# Minibinder substitutions against a DUF4843 domain-containing protein

The target is a DUF4843 domain-containing protein from Bacteria candidate phyla.

Target sequence: MKKFMALMLLVIMFMACDYAKESLEYKPDIEVVFMNPIGWYTSPFDTAVVAVIEEIKFVATNSVDCYLREVTWEYVDANYDTFYVGAPLALFAKIEGRVNPEEVDTTTIENLALPLQPARDHLGGDNAAARAYLHFVAESEYDPEQTDTCTAWFGIYLLD

Starting binder sequence: RGGLYLKEYYKLAKKYVKNMAKELQEVEEFEEEYEGEELSLEEEMEIQRLQQKFSDKLYEEFKRR

Predicted starting complex, target first:
């Protein structure tokens, strides 16, 4: 009889652990599904100040509504050397959670500008390609402490 | 100079990357099939996949230089 009650308490403790895992159900899950353009060609004598990513489209992969809050980026050359870290940029866009798997709502960030001069200063000769790794952070509408980060990349090429 | 959209990426990859015949054919078939149409999300996702493949191969080509 006493052993049966101890087993029931263990079962209750397992249920509490599962319940705690369920509280993380408000964690968003986002994905970049389209970026246009996904790269930029420049040269040493180009006068353009920025590369402009005209559109970046996001979806939620679960039912959690969330807000894009921030993007950060770093430039990495083809030898995997990080040579530039951009200042964080605040974002203000809502990503609708996916309630109906056949209805896909996209959220678009427009005209994200990336500086070209760090790439022109660093690339050259045999070192002619870099990537800007973009890290997007979304916060759950239901619990701002629950976040997701997704990463996309944007090619930067110094070519003649 | 400027943005690398799918068509420009294709030209750049064709110039610098030797082993992309399958990927190049996929772009040609896609562009002919969907010329001039507003793209669905699935089509945009396929474009992104192709552009990422070109970016990866181009990046590796410059790495070997």
């Amino acid at each position: 009889m006493k052993k049966f009650m101890a087993l029931m308490l263990l079962v209750i403790m397992f249920m509490a652990c599962d319940y705690a895992k369920e509280s993380l159900e408000y964690k968003p899950d986002i994905e970049v599904v389209f970026m246009n353009p996904i790269g930029w060609y420049t040269s040493p004598f180009d006068t353009a100040v920025v590369a402009v990513i005209e559109e970046i489209k996001f979806v939620a992969t679960n039912s959690v509504d969330c807000y894009l809050r921030e993007v950060t980026w770093e430039y990495v050359d083809a030898n995997y050397d990080t040579f530039y870290v951009g200042a964080p940029l605040a974002l203000f866009a809502k990503i609708e959670g996916r309630v109906n798997p056949e209805e896909v709502d996209t959220t678009t960030i427009e005209n994200l500008a990336l500086p070209l001069q760090p790439a022109r200063d660093h690339l050259g000769g045999d070192n002619a390609a870099a990537r800007a790794y973009l890290h997007f952070v979304a916060e759950s509408e239901y619990d701002p402490e629950q976040t997701d980060t997704c990463t996309a990349w944007f090619g930067i090429y110094l070519l003649d | 100079r400027g943005g690398l959209y799918l068509k420009e990426y294709y030209k750049l990859a064709k110039k610098y990357v030797k082993n992309m015949a399958k990927e190049l054919q996929e772009v040609e078939e896609f562009e002919e099939e969907y010329e001039g149409e507003e793209l669905s999300l699935e089509e945009e996702m396929e474009i992104q996949r192709l552009q990422q493949k070109f970016s990866d191969k181009l990046y590796e080509e410059f790495k070997r230089r």

All structures and binding changes described here are computed predictions, not laboratory measurements.

## 1. R1K+K18D+M20F+D56N

Binder Arg1 rests against target Tyr41 and Asp46, and binder Asp56 forms a salt bridge with target Arg131. Binder Lys18 and Met20 make no lasting contact. The model says this mutant strengthens the interface, and it becomes the working design.

Lys1 additionally reaches target Thr42 and Ser43, while Asn56 holds target Arg131 through a hydrogen bond. The broader N-terminal contact may help, but no substitution can be credited alone.

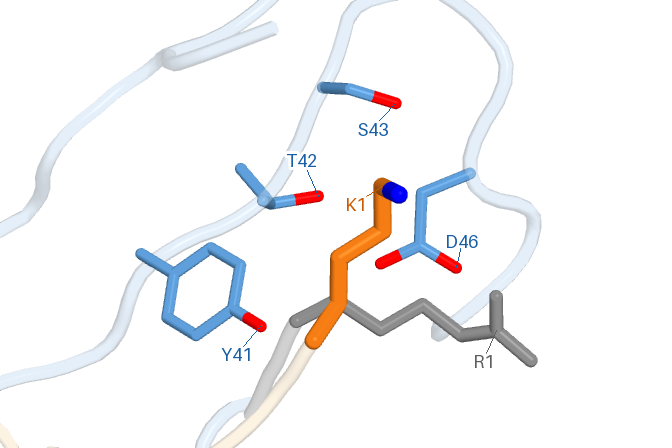
R1K, with the old side chain in gray, the new one in orange, and target Tyr41, Thr42, Ser43 and Asp46 in blue. Dashes in these pictures mark polar contacts in a single prediction; a bond that most other predictions lack is treated as absent in the text.

## 2. L41E+Q52N+F62K

On the binder's third helix, Leu41 touches target Val33 and Val104, Gln52 meets target Trp153, and Phe62 covers target Ala128, Ala129, Tyr157 and Leu159. As a result of these substitutions, predicted affinity decreases, and they are dropped.

The binder shifts, with Glu41 forming a salt bridge to target Lys57, Asn52 meeting target Ala152 and Lys62 meeting target Tyr80. The new ion pair probably does not repay the lost hydrophobic packing.

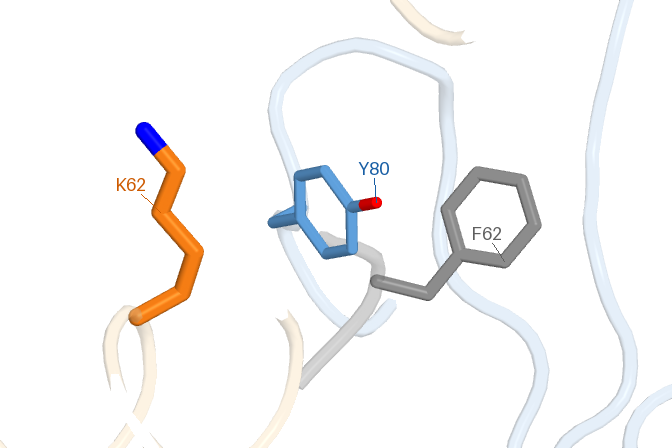
F62K beside target Tyr80, with the old binder laid onto the new pose.

## 3. Q52N

This mutant changes only binder Gln52, which lies against target Trp153. Where Q52N is made, modelled affinity slips, so the working design keeps glutamine.

The model cannot place this binder reliably. Asparagine retains the amide but is a methylene shorter, which suggests that reach matters here.

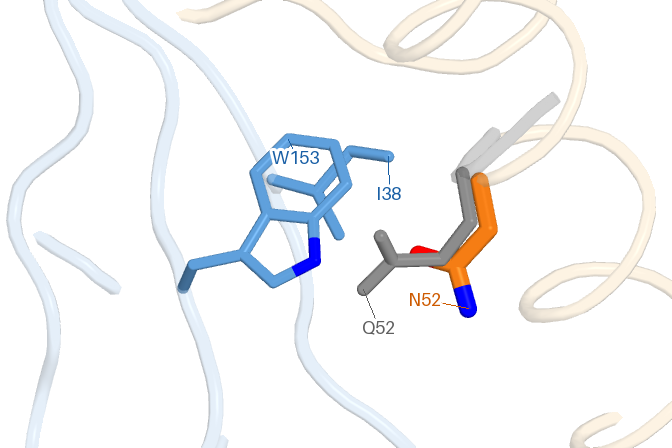
Q52N with target Ile38 and Trp153.

## 4. K1A+L58K+Y59H

Binder Lys1 touches target Tyr41 to Ser43 and Asp46, and binder Leu58 touches target Tyr157. Binder Tyr59 sits among target Asp77, Ala78, Tyr80, Ala130 and Arg131. The mutant shows improved predicted binding and becomes the working design.

The binder settles in a different position. His59 hydrogen-bonds to target Glu74 and leans on target Tyr133, Ala1 retains target Thr42, and Lys58 leaves the interface. Binder Leu4 gains a backbone hydrogen bond to target Ile38, and binder Tyr9 reaches target Trp153 and Gly155. The benefit may come from this overall reseating.

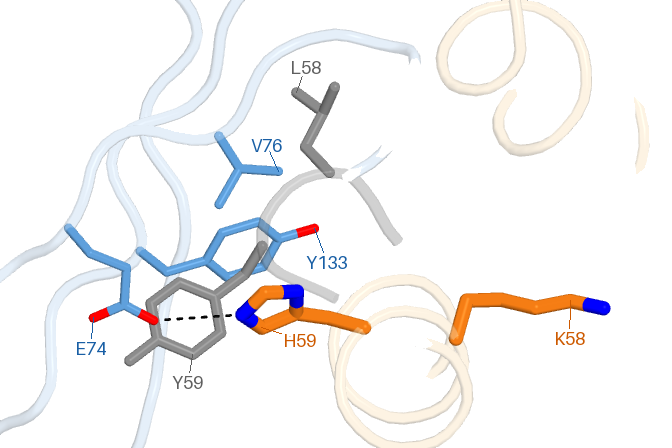
Y59H and L58K with target Glu74, Val76 and Tyr133, the old binder laid onto the new pose.

## 5. H59Y

Binder His59, in contact with target Glu74 and Tyr133, reverts to tyrosine. With H59Y, computed binding improves, and the substitution is carried forward.

Tyr59 keeps both contacts and adds target Val76 and Tyr80. Its larger ring likely fills this site better while its hydroxyl still satisfies the carboxylate.

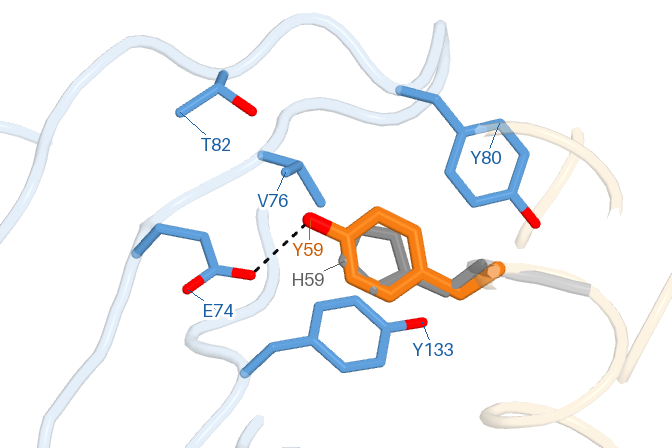
H59Y among target Glu74, Val76, Tyr80, Thr82 and Tyr133.

## 6. F20L

Binder Phe20, on the second helix, now occupies the target patch formed by Asp77, Ala78, Tyr80 and Ala129 to Arg131. The model says F20L greatly weakens the interface, so Phe20 stays.

No dependable pose emerges. Leucine is also hydrophobic, but it probably cannot cover this patch as a broad, flat ring does.

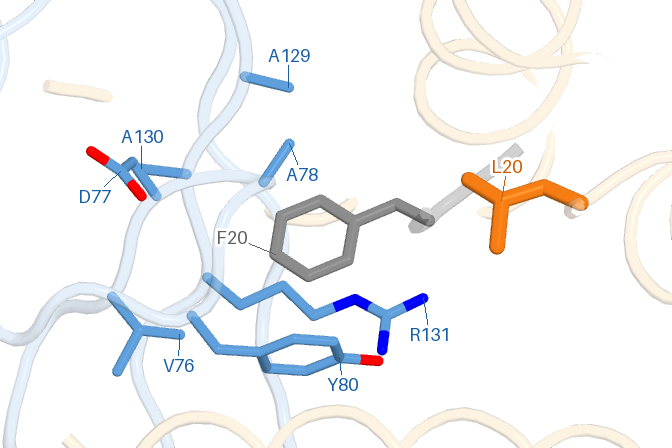
F20L laid onto the earlier pose, near target Asp77, Ala78, Tyr80 and Arg131.

## 7. G2F+Y9R+Q48Y

Binder Gly2 pairs backbone to backbone with target Tyr41. Binder Tyr9 lies across target Ile38, Gly39, Trp153, Gly155 and Tyr157, and binder Gln48 hydrogen-bonds to the backbone of target Met35. As a result of the substitutions, expected affinity decreases sharply, and the mutant is set aside.

Its placement is uncertain. A charge on a largely nonpolar surface, a lost amide and added bulk on the strand are all plausible causes.

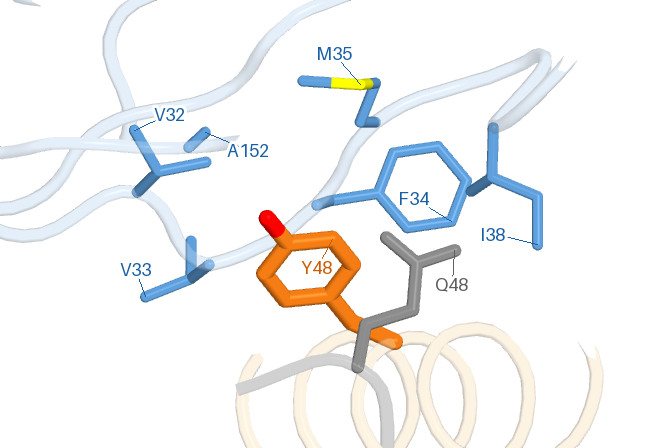
Q48Y with target Val33, Phe34, Met35 and Ile38.

## 8. G2L

Binder Gly2, on the short strand paired with target Tyr41, changes alone. Where G2L is made, predicted affinity falls steeply, and glycine is retained.

The model finds no convincing arrangement. Strand pairing uses only backbone atoms, so the cost may come from crowding or from losing glycine's conformational freedom.

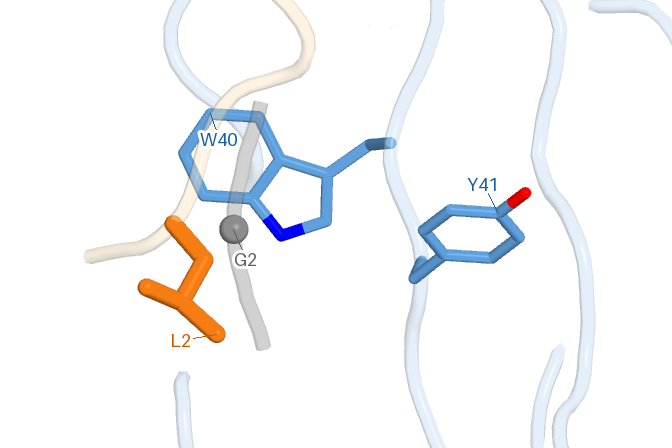
G2L beside target Trp40 and Tyr41.

## 9. L4Y+L12Y+Y16F+Q52L

Binder Leu4 runs along target Ile38 to Tyr41, and binder Leu12 and Tyr16 both touch target Tyr157. Binder Gln52 now hydrogen-bonds to the backbone of target Trp153. The mutant shows greatly reduced modelled binding and is not kept.

Its contacts cannot be assigned with confidence. Leu52 cannot make the side-chain hydrogen bond, and the new tyrosines may be too bulky, but these effects are not separated.

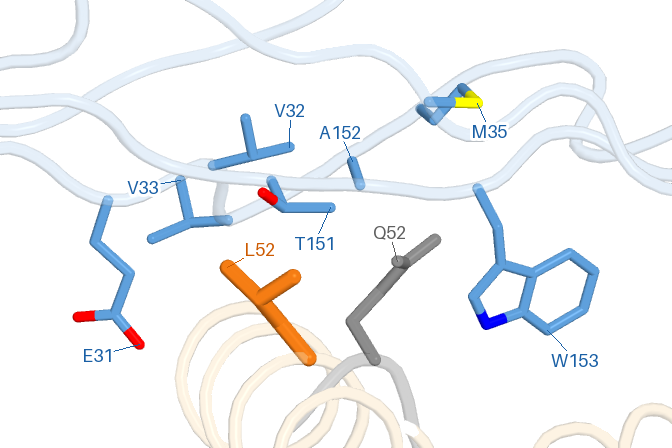
Q52L laid onto the earlier pose, near target Met35, Thr151, Ala152 and Trp153.

## 10. M45H+S55Q+Y59R

Along the binder's third helix, Met45 covers target Val33 and Phe34, Ser55 hydrogen-bonds to target Trp153, and Tyr59 to target Glu74. With these substitutions, predicted binding suffers badly, and the working design stands.

No reliable complex is modelled. Arginine could in principle pair with target Glu74, but the mutant may sacrifice too much nonpolar packing and close fit along the helix.

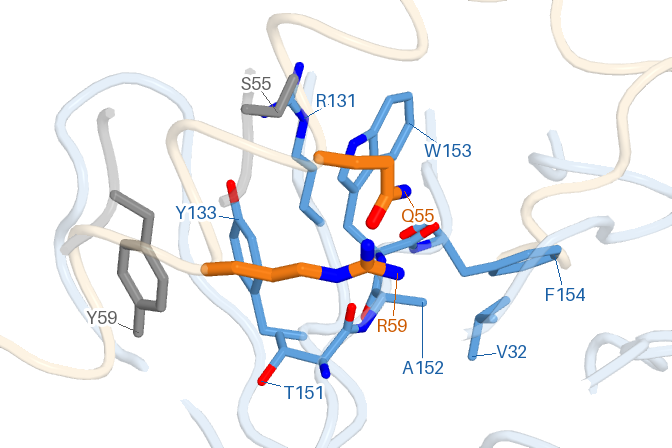
Y59R and S55Q laid onto the earlier pose, near target Arg131, Tyr133 and Trp153.

## 11. L12W

Binder Leu12, on the first helix, nestles against target Tyr157 and Leu159. The model says L12W weakens the interface severely, so leucine remains.

Trp12 only grazes target Tyr41, and binder Tyr9 loses target Gly39 and Gly155. The indole seems too large for the leucine site and may disturb neighboring packing.

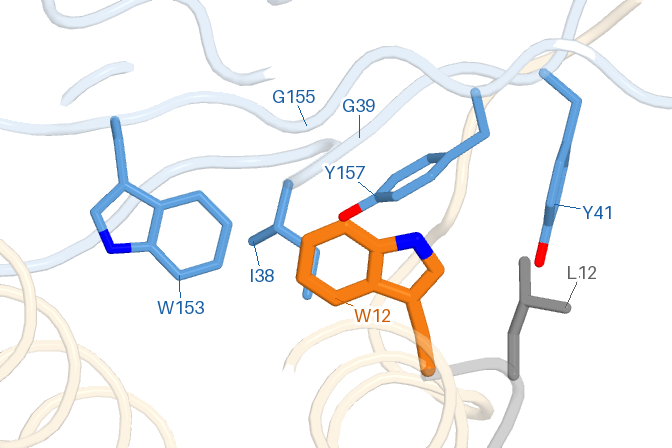
L12W with target Gly39, Tyr41, Gly155 and Tyr157, the old binder laid onto the new pose.

## 12. A1R+Y5T+Y9F+E29D

Binder Ala1 touches target Thr42, while binder Tyr5 lies on target Asn36 and Pro37 and hydrogen-bonds to target Glu54. Binder Tyr9 covers the surface around target Gly155, and binder Glu29 has no regular partner. As a result of the substitutions, computed affinity decreases, and none is adopted.

Phe9 preserves the tyrosine's packing, but Thr5 merely brushes target Ile38, and Arg1 only skims target Trp40 and Tyr41. Losing the Tyr5 contacts is a plausible, though unisolated, cause.

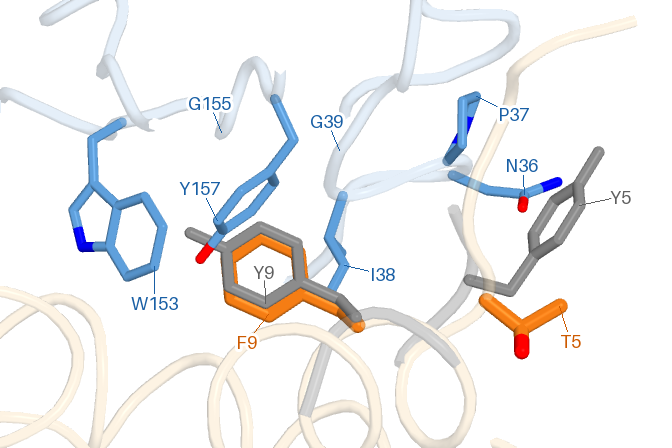
Y9F and Y5T with target Asn36, Pro37, Ile38, Trp153 and Tyr157.

## 13. G2K+Q52N+F62K

Binder Gly2 pairs with target Tyr41, binder Gln52 engages target Ala152 and Trp153, and binder Phe62 now leans on target Tyr80. The mutant shows much weaker predicted binding and is discarded.

Lys2 keeps the backbone hydrogen bond, so a side chain here need not prevent pairing, and Lys62 still meets target Tyr80. Asn52 loses target Trp153, while binder Tyr9 loses target Gly39 and Gly155. The shortened amide probably contributes, in line with mutant 3.

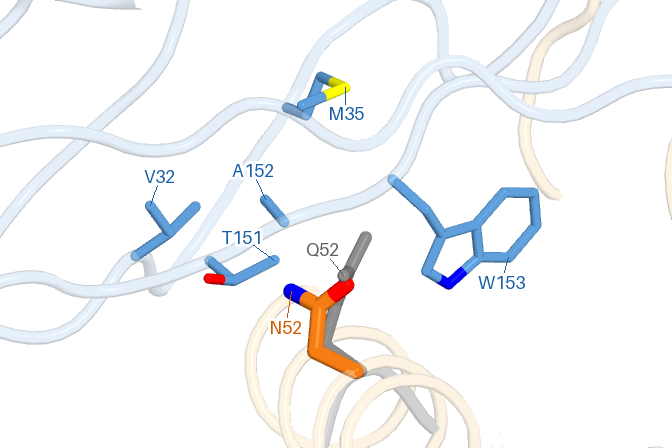
Q52N with target Met35, Thr151, Ala152 and Trp153.

## 14. G2M+Y5H+Q48Y+S55F

Binder Gly2, Tyr5, Gln48 and Ser55 hydrogen-bond to target Tyr41, Glu54, Met35 and Trp153, respectively. With this combination, modelled binding suffers heavily, and the working design is unchanged.

The pose is unresolved. Aromatic rings at binder positions 48 and 55 may obstruct the helix, and replacing Gly2 is already costly in mutant 8.

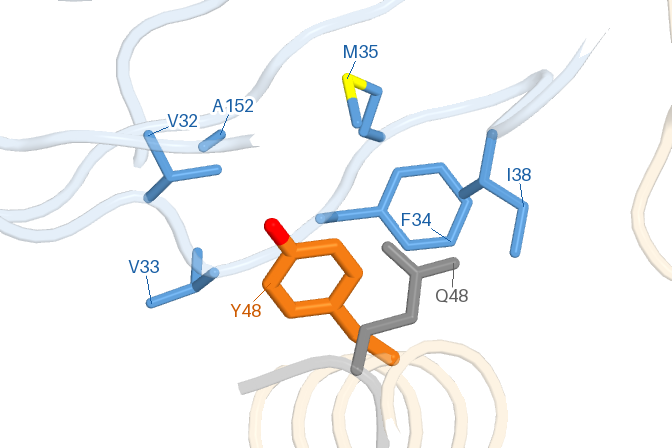
Q48Y near target Val32, Phe34, Met35, Ile38 and Ala152.

## 15. G3D+Y16W+F20M+E44R

Binder Gly3 lightly contacts the target strand around Gly39, and binder Tyr16 touches target Ala128 and Tyr157. Binder Phe20 fills the patch by target Ala78, and binder Glu44 rests on target Phe34. The model says this mutant greatly weakens the interface, and it is dropped.

With no trustworthy pose, contacts cannot explain the loss. Removal of the Phe20 ring is a reasonable suspect, given mutant 6.

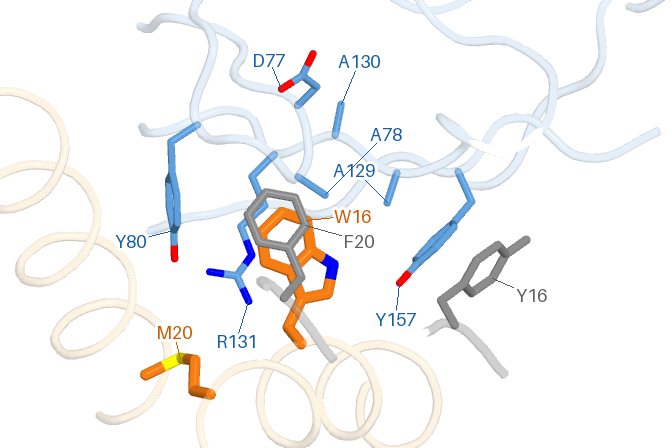
F20M and Y16W laid onto the earlier pose, near target Ala78, Tyr80, Arg131 and Tyr157.

## 16. Y9Q+E44V+Q48L

Binder Tyr9 spans target Ile38, Trp153 and Tyr157. Binder Glu44 and Gln48 both touch target Phe34, with Gln48 also bonding to the target Met35 backbone. As a result of the substitutions, predicted affinity drops sharply, so they are not carried forward.

The model does not settle on a binding mode. Added hydrophobicity near target Phe34 apparently cannot offset losing the Tyr9 ring and Gln48 amide.

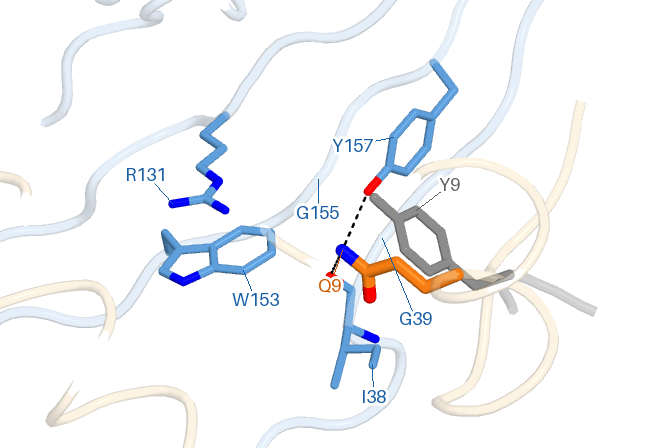
Y9Q with target Ile38, Gly39, Trp153, Gly155 and Tyr157.

## 17. G2D+Q52I+K53H

Binder Gly2 and Gln52 bond to the target backbone at Tyr41 and Trp153, and binder Lys53 forms a salt bridge with target Glu31. Where these substitutions are made, expected affinity plunges, and the working design stays.

The docking is too uncertain to read. Isoleucine has no polar side-chain group and histidine is mostly uncharged, so lost polar contacts may compound the loss of glycine.

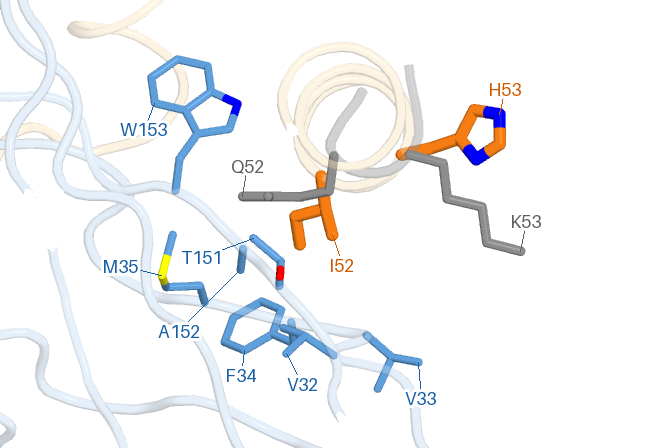
Q52I and K53H with target Val33, Met35, Ala152 and Trp153.

## 18. A13R

Binder Ala13, on the first helix, makes only glancing contact with target Tyr157. The A13R mutant shows strongly reduced computed binding and is not adopted.

Arg13 finds no stable partner. Binder Ala1 loses target Thr42, and binder Tyr9 loses target Gly39 and Gly155. A small residue here likely lets the helix sit close to the target.

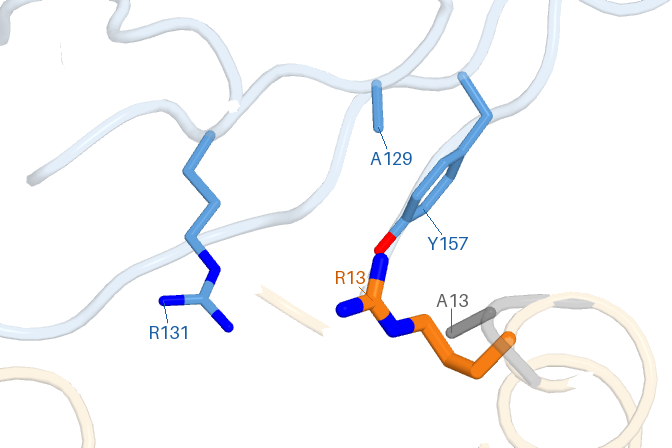
A13R near target Ala129, Arg131 and Tyr157.

## The resulting design

The best design is mutant 5, which differs from the start by R1A+K18D+M20F+D56N+L58K. It is predicted to bind far better than the starting binder, with a confidently modelled interface.

Final binder sequence: AGGLYLKEYYKLAKKYVDNFAKELQEVEEFEEEYEGEELSLEEEMEIQRLQQKFSNKKYEEFKRR

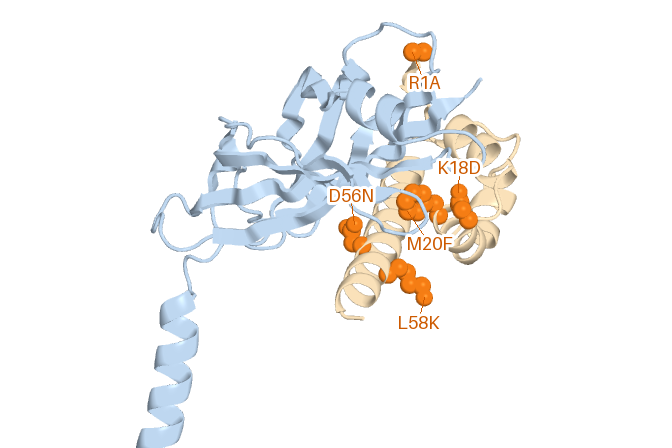
The whole final complex, with the target in pale blue, the binder in pale orange and side chains that differ from the start as orange spheres.

## What the predictions favor

The predictions favor a short binder strand paired with target Ile38 to Tyr41, with glycine at position 2, Leu4 packed alongside and Tyr5 reaching target Glu54. They also favor aromatic rings at binder position 20, against the patch around target Ala78 and Arg131, and at position 59, where tyrosine combines packing with a hydrogen bond to target Glu74. A ring at binder position 9 appears useful too, although it is never varied alone.

On the binder's third helix, the favored side chains are polar and of suitable length. Gln48 and Gln52 reach the target backbone, Ser55 fits against target Trp153, and Arg49 and Lys53 complement target Glu31. Of these, only Gln52 is tested by itself.

The predictions argue against replacing binder Gly2, enlarging Leu12 or Ala13, removing the Phe20 ring or shortening Gln52.